The target is the putative esterase SSO2140 from Saccharolobus solfataricus.

Target sequence: MEDPIKAIEEIFKKADQIFKFLDVKVINLEKGRAVVEIPYKEEFTRRGGVLHGGIIMSAIDITGGLAALTVNDAMDQVTQELKINFLEPMYKGPFTIEGKVLRKGSTVIVVEIEFKDADGKLGAKAIGSWYILRTKVQAK

Starting minibinder sequence: MHTREEKKKNYTLRAVITKDEIILRIRKKPGKKVDPEEAEKTMSKLLLEVIKAEKRKISEDDMFIEFLVIKLMVRFAADNYDKDVDLEYKFKL

A model of the two together, with the target as the first chain:
Amino acid sequence: MEDPIKAIEEIFKKADQIFKFLDVKVINLEKGRAVVEIPYKEEFTRRGGVLHGGIIMSAIDITGGLAALTVNDAMDQVTQELKINFLEPMYKGPFTIEGKVLRKGSTVIVVEIEFKDADGKLGAKAIGSWYILRTKVQAK
Amino acid sequence: MHTREEKKKNYTLRAVITKDEIILRIRKKPGKKVDPEEAEKTMSKLLLEVIKAEKRKISEDDMFIEFLVIKLMVRFAADNYDKDVDLEYKFKL
């Protein structure tokens, strides 16, 4: 039995190589909220066996984008801005990333994102914005 | 079982409802342009038509995620101009 959330996950794995590389699992999608999970993998680490900051940033960007997508009434969007605070070293997978929409405007969607380890330790906190990309109605 | 299909010049959209499932499909050959806004509206209409024909009541929350799948299916087809695209997803009722 297929689940619509699994369909979304599969489409993103085909369309987005970073989503595929991180082995993202979509746990929940609802209006204004997205929850994903990524595993611990050695290839995601820096020296010392902790997740590379770039991996955490990528997971945050993906999750914020998914949350924004749940309220975006247009076809597409792009990340405008992300500010991320890295709070604790992350090495205990799987990691849970949660995005919550704070505001949906006509042009920009603002999202708050948290990155947590398997024990619920907060590894990073972010706020970001996504530009809504509006396309023309095709005449033909 | 109810089926609605739209054969456009450049792509085909299909929605099917059975006793147990909803099935959504988009197909296009390489080198075919897809207008994603047009395709999204068309597929959404086909979905609503098969639900109505089967006389099903579906909540807004359940429909939300299915409409999101439609958006992503058509966006993928539009973004992959030079590829053969055949996406089919089934959702249990």

Every structure and binding effect described here is computed, and none has been measured.

## Variant 1

Leu48Asp/Met73Ala/Tyr89His/Leu93Arg seems to hurt predicted binding badly, so the starting design remains the current lead. On a binder strand, Tyr89 lies against target Ala7, Glu10 and Ile11, whereas the smaller histidine misses Glu10. Binder Leu68 and Leu72 also lose touch with target Leu69. Asp48 makes no lasting target contact, but replacing a leucine with a charge could destabilize the binder's first helix.

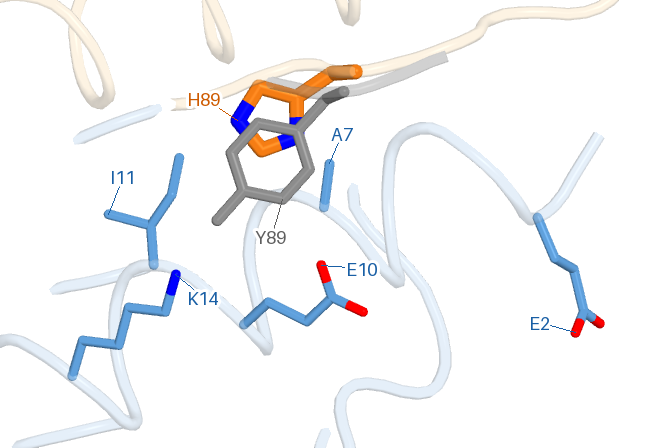
Tyr89His, with the old side chain in gray, the new one in orange, and target residues including Ala7, Glu10 and Ile11 in blue. Throughout, dashed lines are the polar contacts of just the one model drawn; the text goes by what most predictions agree on, which may be fewer bonds.

## Variant 2

Upon Pro36Arg/Leu68Trp/Lys90His/Phe91Trp, the complex is predicted to form far less readily than with the current lead. In the binder's second helix, Leu68 contacts target Ile8 and Leu69, while tryptophan trades Ile8 for Thr70. Binder Lys71 loses its hydrogen bonds to the target backbone at Asn72 and Ala74. The bulky ring may unseat the helix, and a new hydrogen bond from binder Arg36 does not rescue the set.

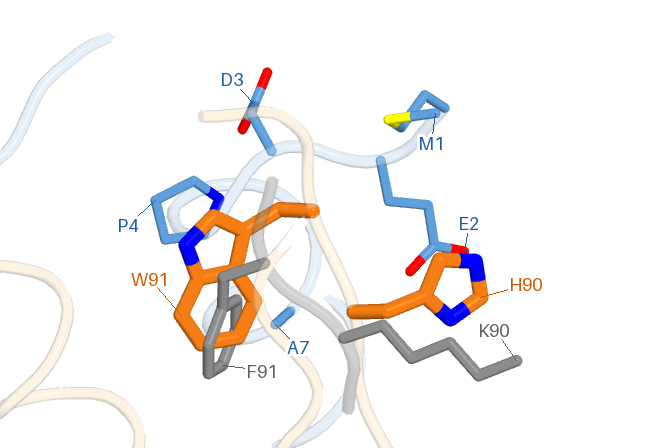
Phe91Trp and Lys90His near target Glu2, Asp3, Pro4 and Ala7.

## Variant 3

Once Ile65Leu/Lys90Val/Phe91Ile is made, the binder is expected to grip the target about as tightly as the current lead does. Leu65, in the binder's second helix, keeps target Pro4 and Leu29 and adds Ile5. On the strand, Ile91 gives up the phenylalanine's contacts with target Pro4 and Ala7. These changes may cancel, or each may matter little. None is kept.

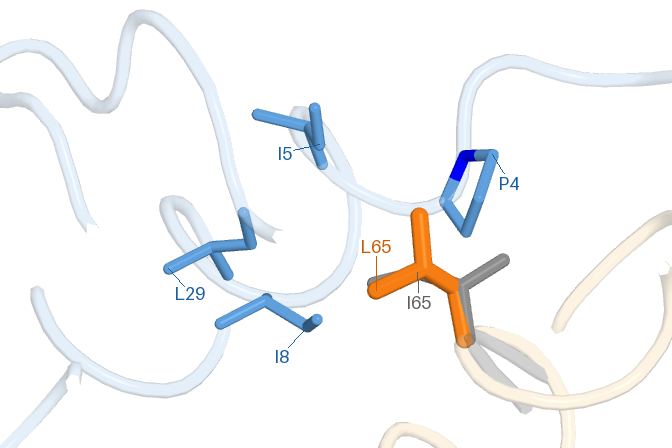
Ile65Leu among target Pro4, Ile5, Ile8 and Leu29.

## Variant 4

Gly31Asn/Ile65Leu/Val69Leu seems to help predicted binding, and this variant becomes the current lead. Binder Leu65 again reaches target Ile5. Binder Leu69 rests on target Ala7 and Ile8, dropping the valine's contact with Pro4, while Asn31 sits in a loop with no stable target contact. Leucine generally suits a helix better than beta-branched isoleucine or valine, which could help on this nonpolar surface, but no single swap can take the credit.

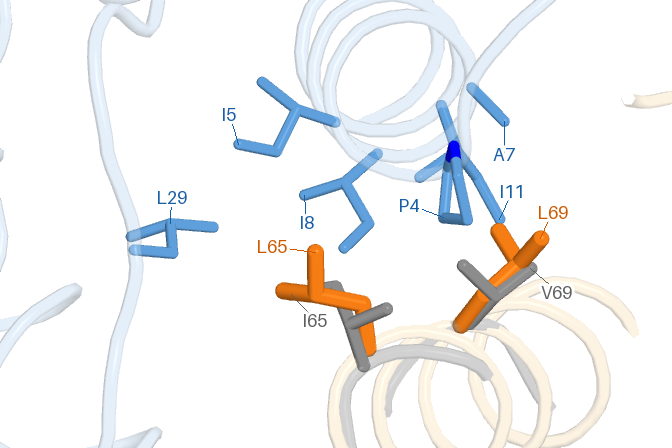
Ile65Leu and Val69Leu facing target Pro4, Ile5, Ala7, Ile8 and Leu29.

## Variant 5

With Glu6Lys/Tyr89Lys/Phe91Ile, the modelled complex forms about as readily, and the current lead stays. Binder Lys89 preserves the tyrosine's contacts with target Ala7 and Ile11 and forms a salt bridge with Glu10. Its long carbon chain and charged tip may together stand in for the ring. Binder Ile91 keeps target Pro4 but loses Asp3.

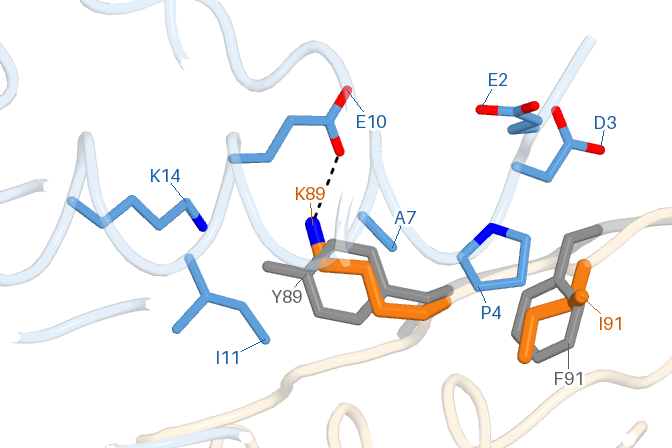
Tyr89Lys and Phe91Ile beside target Pro4, Ala7, Glu10 and Ile11.

## Variant 6

After Glu37Arg/Asp61Gln/Leu72Met, the predicted grip roughly matches that of the current lead, which is retained. Binder Met72 covers target Ile8, Ile11 and Phe12, as leucine does, and extends to target Leu69, suggesting that this patch accepts different aliphatic shapes. Binder position 61 exchanges a salt bridge with target Lys31 for a hydrogen bond to the Leu29 backbone, and Arg37 bonds to the backbone of target Asp73.

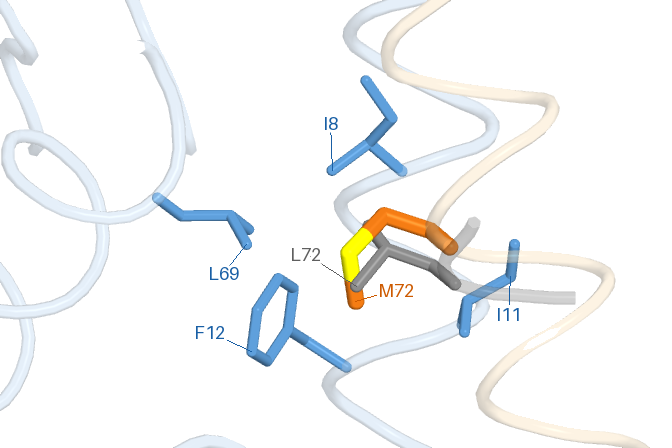
Leu72Met with target Ile8, Ile11, Phe12 and Leu69.

## Variant 7

Glu37Met/Leu65Ile/Glu66Phe/Leu68Met appears to weaken computed binding and is dropped. Binder Ile65 and Phe66 keep their predecessors' partners, and Met37 settles against target Met75. Binder Met68, like the earlier tryptophan, leaves target Ile8 and meets Thr70. Leucine may fit best beside Ile8, although neither replacement is tested alone.

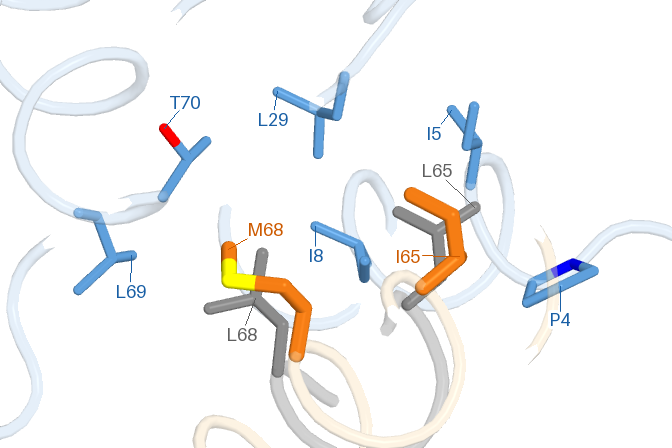
Leu65Ile and Leu68Met near target Ile5, Ile8, Leu29, Leu69 and Thr70.

## Variant 8

Upon Leu69Val/Met73Tyr/Phe91Glu/Lys92His, the complex is predicted to form about as readily, leaving the current lead in place. Binder Val69 regains target Pro4, and Tyr73 leans on target Ile11, which methionine only grazes. Meanwhile, binder Glu91 lets go of target Asp3 and Pro4, and position 92 loses its backbone hydrogen bond with target Glu2. Extra helix packing may offset a looser strand end.

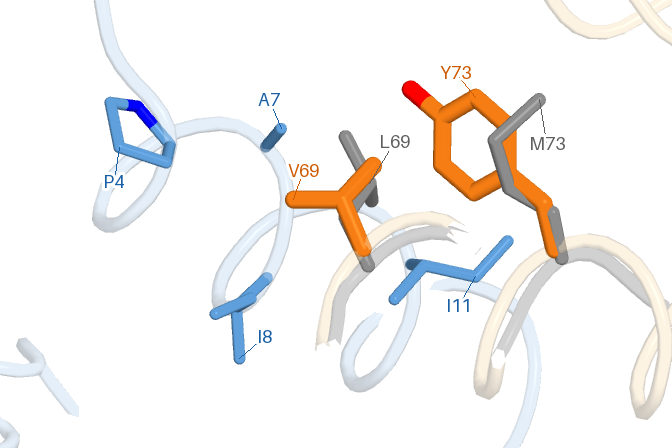
Leu69Val and Met73Tyr alongside target Pro4, Ala7, Ile8 and Ile11.

## Variant 9

Once Pro36Phe/Phe76Trp/Tyr89Val/Phe91Tyr is made, the binder is expected to hold the target more loosely than the current lead does. Binder Val89 only brushes target Ala7 and Ile11 and no longer reaches Glu10. Trp76, in the second helix, keeps target Lys14 and Ala15 but loses Ile11 despite its greater size. Thinner coverage of this target helix is a plausible cause.

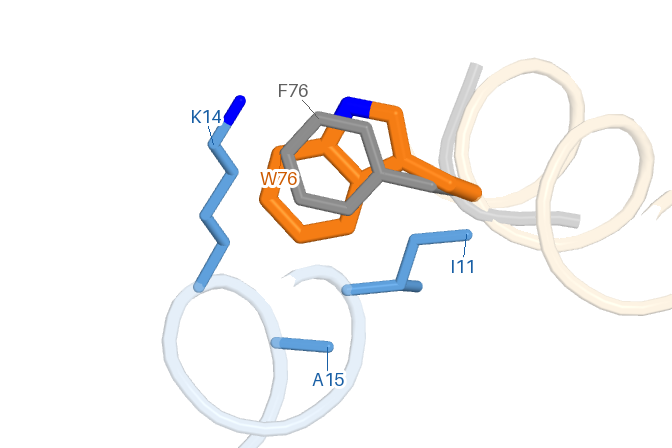
Phe76Trp next to target Ile11, Lys14 and Ala15.

## Variant 10

Ala53Asp/Leu65Ile/Val85Ile seems not to matter for predicted binding and is not carried forward. Binder positions 53 and 85 have no persistent target contact, which makes this a fairly direct look at position 65. Isoleucine there meets target Pro4, Ile5 and Leu29 just as leucine does, so either isomer appears to serve.

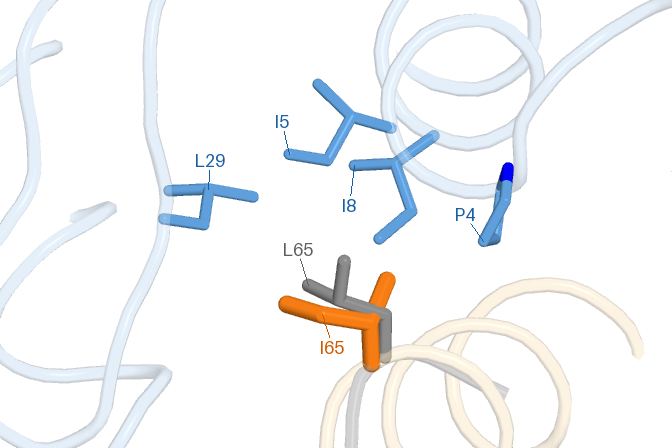
Leu65Ile among target Pro4, Ile5, Ile8 and Leu29.

## Variant 11

With Phe64Gln/Leu69Tyr/Phe91Tyr, the modelled complex forms much less readily than with the current lead. Phe64, in the binder's second helix, spreads across target Glu30, Lys31 and Thr70, whereas glutamine merely skims Lys31. Binder Tyr69 adds target Ile11, but Leu65 loses target Ile5. Removing a broad nonpolar face, crowding a ring between the helices, or both could account for the decline.

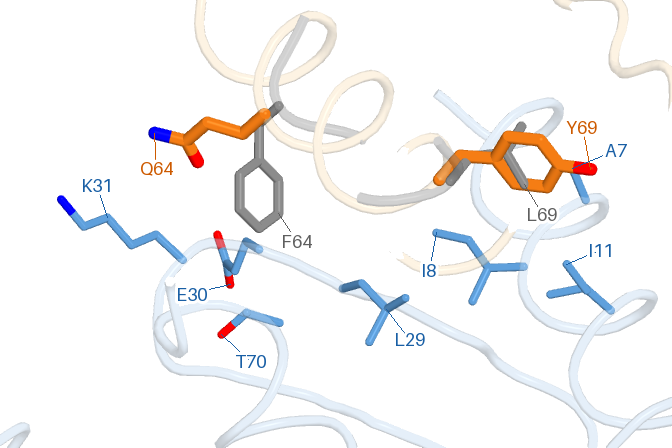
Leu69Tyr and Phe64Gln with target Ala7, Ile8, Ile11, Glu30, Lys31 and Thr70.

## Variant 12

After Arg75Gln/Tyr89Phe/Phe91Val, the expected grip is about as tight as that of the current lead, which stands. Binder Gln75 loses the arginine's salt bridge to target Asp76 but keeps the hydrogen bond to the target Met75 backbone. Binder Phe89 still spans target Ala7, Glu10 and Ile11. Neither that salt bridge nor the tyrosine hydroxyl appears essential.

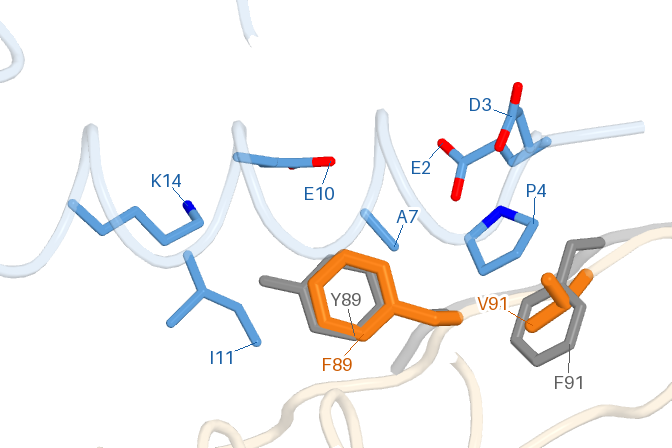
Tyr89Phe and Phe91Val beside target Pro4, Ala7, Glu10 and Ile11.

## Variant 13

Leu46Ala/Arg75Gln/Phe91Ile appears to make little difference to computed binding, and the current lead is unchanged. Binder Gln75 again gives up target Asp76 and lies against Lys136, while Ile91 holds target Pro4. Position 46 is off the interface. The result reinforces the inference that the binder needs neither a charge at 75 nor a ring at 91.

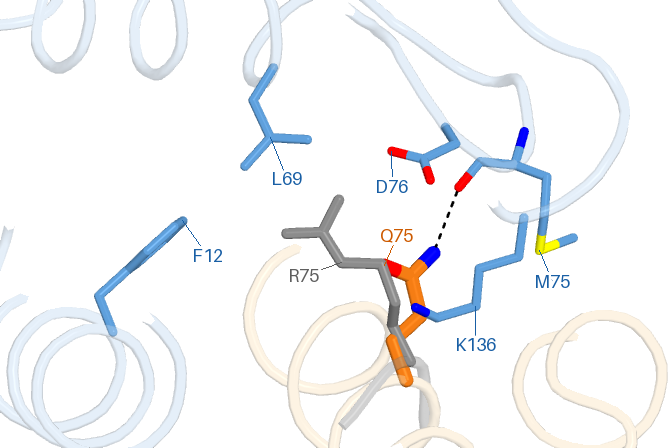
Arg75Gln near target Met75, Asp76 and Lys136.

## Variant 14

Upon Pro36Tyr/Glu37Tyr/Tyr89Gln, the complex is predicted to form less readily, so the current lead stays. Both new tyrosines in the binder's first helix contact target Ala74 and Met75, but binder Lys71 and Arg75 lose their hydrogen bonds to that stretch of backbone. The rings may simply displace useful interactions. Binder Gln89 also misses target Glu10, as histidine and valine do.

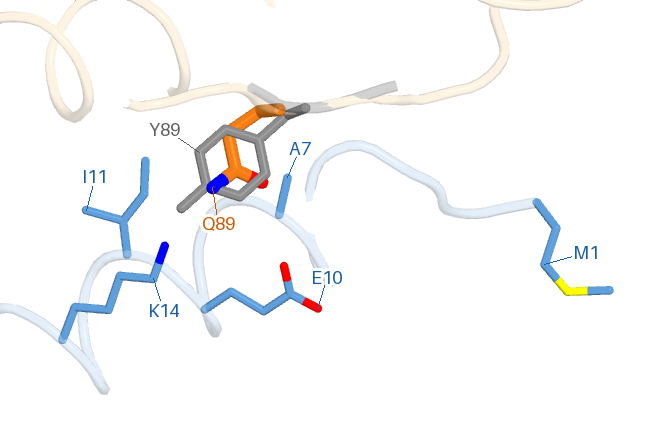
Tyr89Gln facing target Ala7, Glu10 and Ile11.

## Variant 15

Once Lys33Asn/Met43Phe/Phe76Tyr/Phe91Ile is made, the binder is expected to grip slightly more tightly than the current lead, and it takes over that role. Binder Tyr76 meets target Ile11, Lys14 and Ala15 as phenylalanine does, and Ile91 retains target Pro4. Binder Arg75 loses its salt bridge and hydrogen bond, while Asn33 and Phe43 have no regular target partner. The contacts do not explain this small gain.

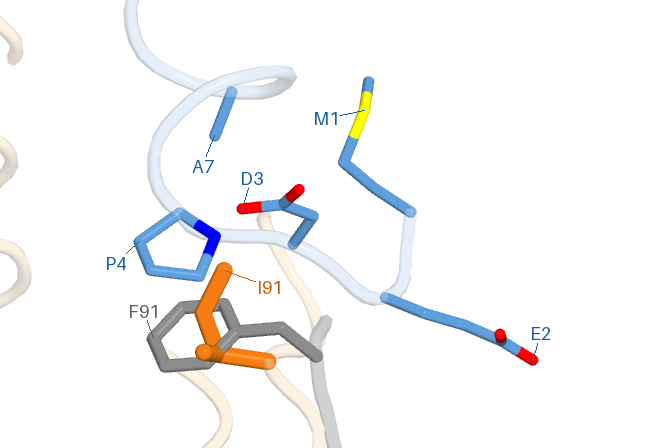
Phe91Ile near target Glu2, Asp3 and Pro4.

## Variant 16

Glu40Leu/Phe64Asn/Leu65Ile seems to hurt predicted binding relative to the current lead and is set aside. Binder Asn64 makes a hydrogen bond to the backbone of target Thr70 but forfeits the ring's packing against Glu30, Lys31 and Thr70. Binder Leu40 still touches target Met75, and Ile65 is tolerated in variant 10. Suspicion therefore falls mainly on the small polar residue at 64.

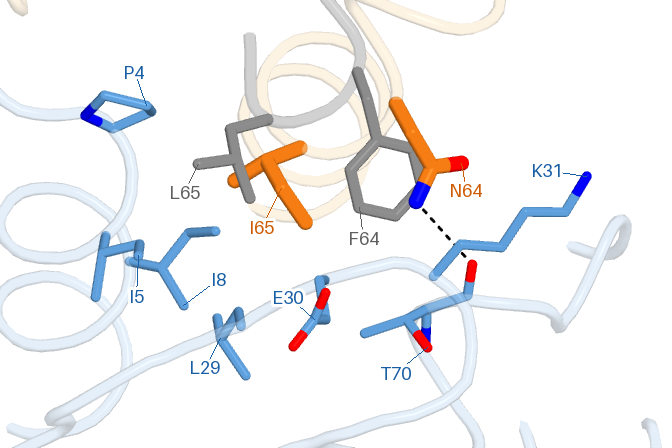
Leu65Ile and Phe64Asn with target Pro4, Leu29, Glu30, Lys31 and Thr70.

## Variant 17

With Leu72Val/Arg75Met/Lys90Val, the modelled complex forms slightly more readily than with the current lead, and the swaps are kept. Binder Val72 retains target Ile8, Ile11 and Phe12, and position 90 remains peripheral. Binder Arg75 has only glancing contacts at this stage, whereas methionine there nestles against target Leu69. Binder Leu68 also gains target Leu29, Leu69 and Thr70, suggesting that the helix sits more snugly on this largely nonpolar surface.

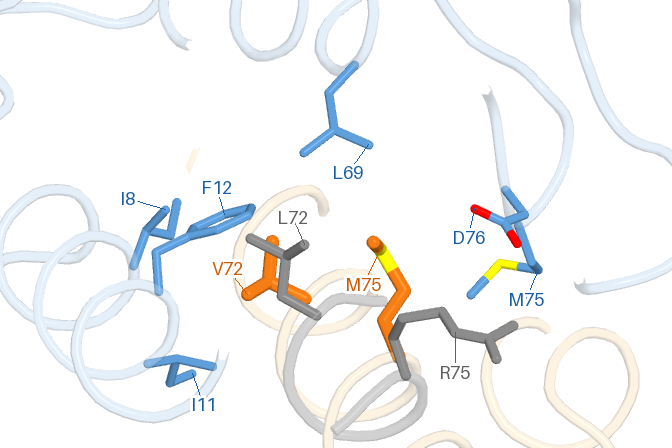
Leu72Val and Arg75Met with target Ile8, Ile11, Phe12, Leu69 and Met75.

## What this target wants

Variant 17 is the best design overall, with predicted binding far better than that of the start. It carries Gly31Asn/Lys33Asn/Met43Phe/Ile65Leu/Val69Leu/Leu72Val/Arg75Met/Phe76Tyr/Lys90Val/Phe91Ile.

Final sequence: MHTREEKKKNYTLRAVITKDEIILRIRKKPNKNVDPEEAEKTFSKLLLEVIKAEKRKISEDDMFLEFLLIKVMVMYAADNYDKDVDLEYVIKL

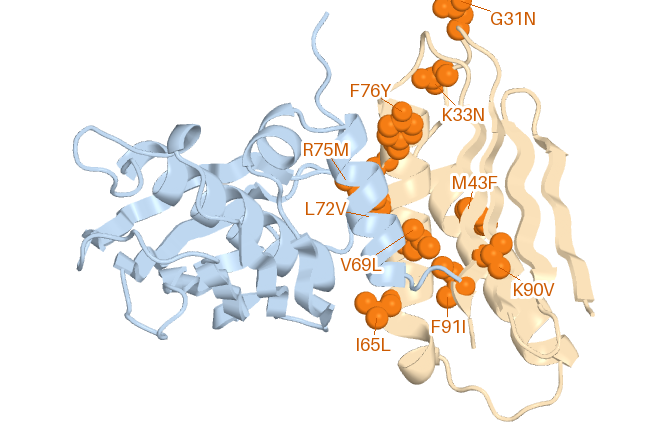
The whole final complex, with the target in pale blue, the binder in pale orange and side chains that differ from the start as orange spheres.

The predictions favor a binder helix whose hydrophobic face covers the target from Pro4 to Ala15, along with Leu29, Leu69 and Thr70. Because the swaps come in groups, the preference at each position is an inference. On the binder, the favored core is Phe64 and Leu68, with medium-sized aliphatic residues around them: leucine or isoleucine at 65, leucine or valine at 69, and valine, leucine or methionine at 72. Position 75 needs no charge and accepts methionine, while 76 suits tyrosine or phenylalanine.

At the rim, binder Lys71 bonds to the target backbone at Asn72 and Ala74, and binder Pro36, Glu40 and Val74 surround target Met75. On the binder strand, the predictions favor a residue at 89 that reaches target Glu10 as well as Ala7 and Ile11, as tyrosine, phenylalanine and lysine do. Position 91 is more permissive.

The binder changes to avoid are those found in variants with weaker predicted binding: polar amides at 64, tryptophan or methionine at 68, a large ring at 69, bulky residues at 36, and side chains at 89 that miss target Glu10. New contacts at the rim do not appear to make up for disturbed packing at the center.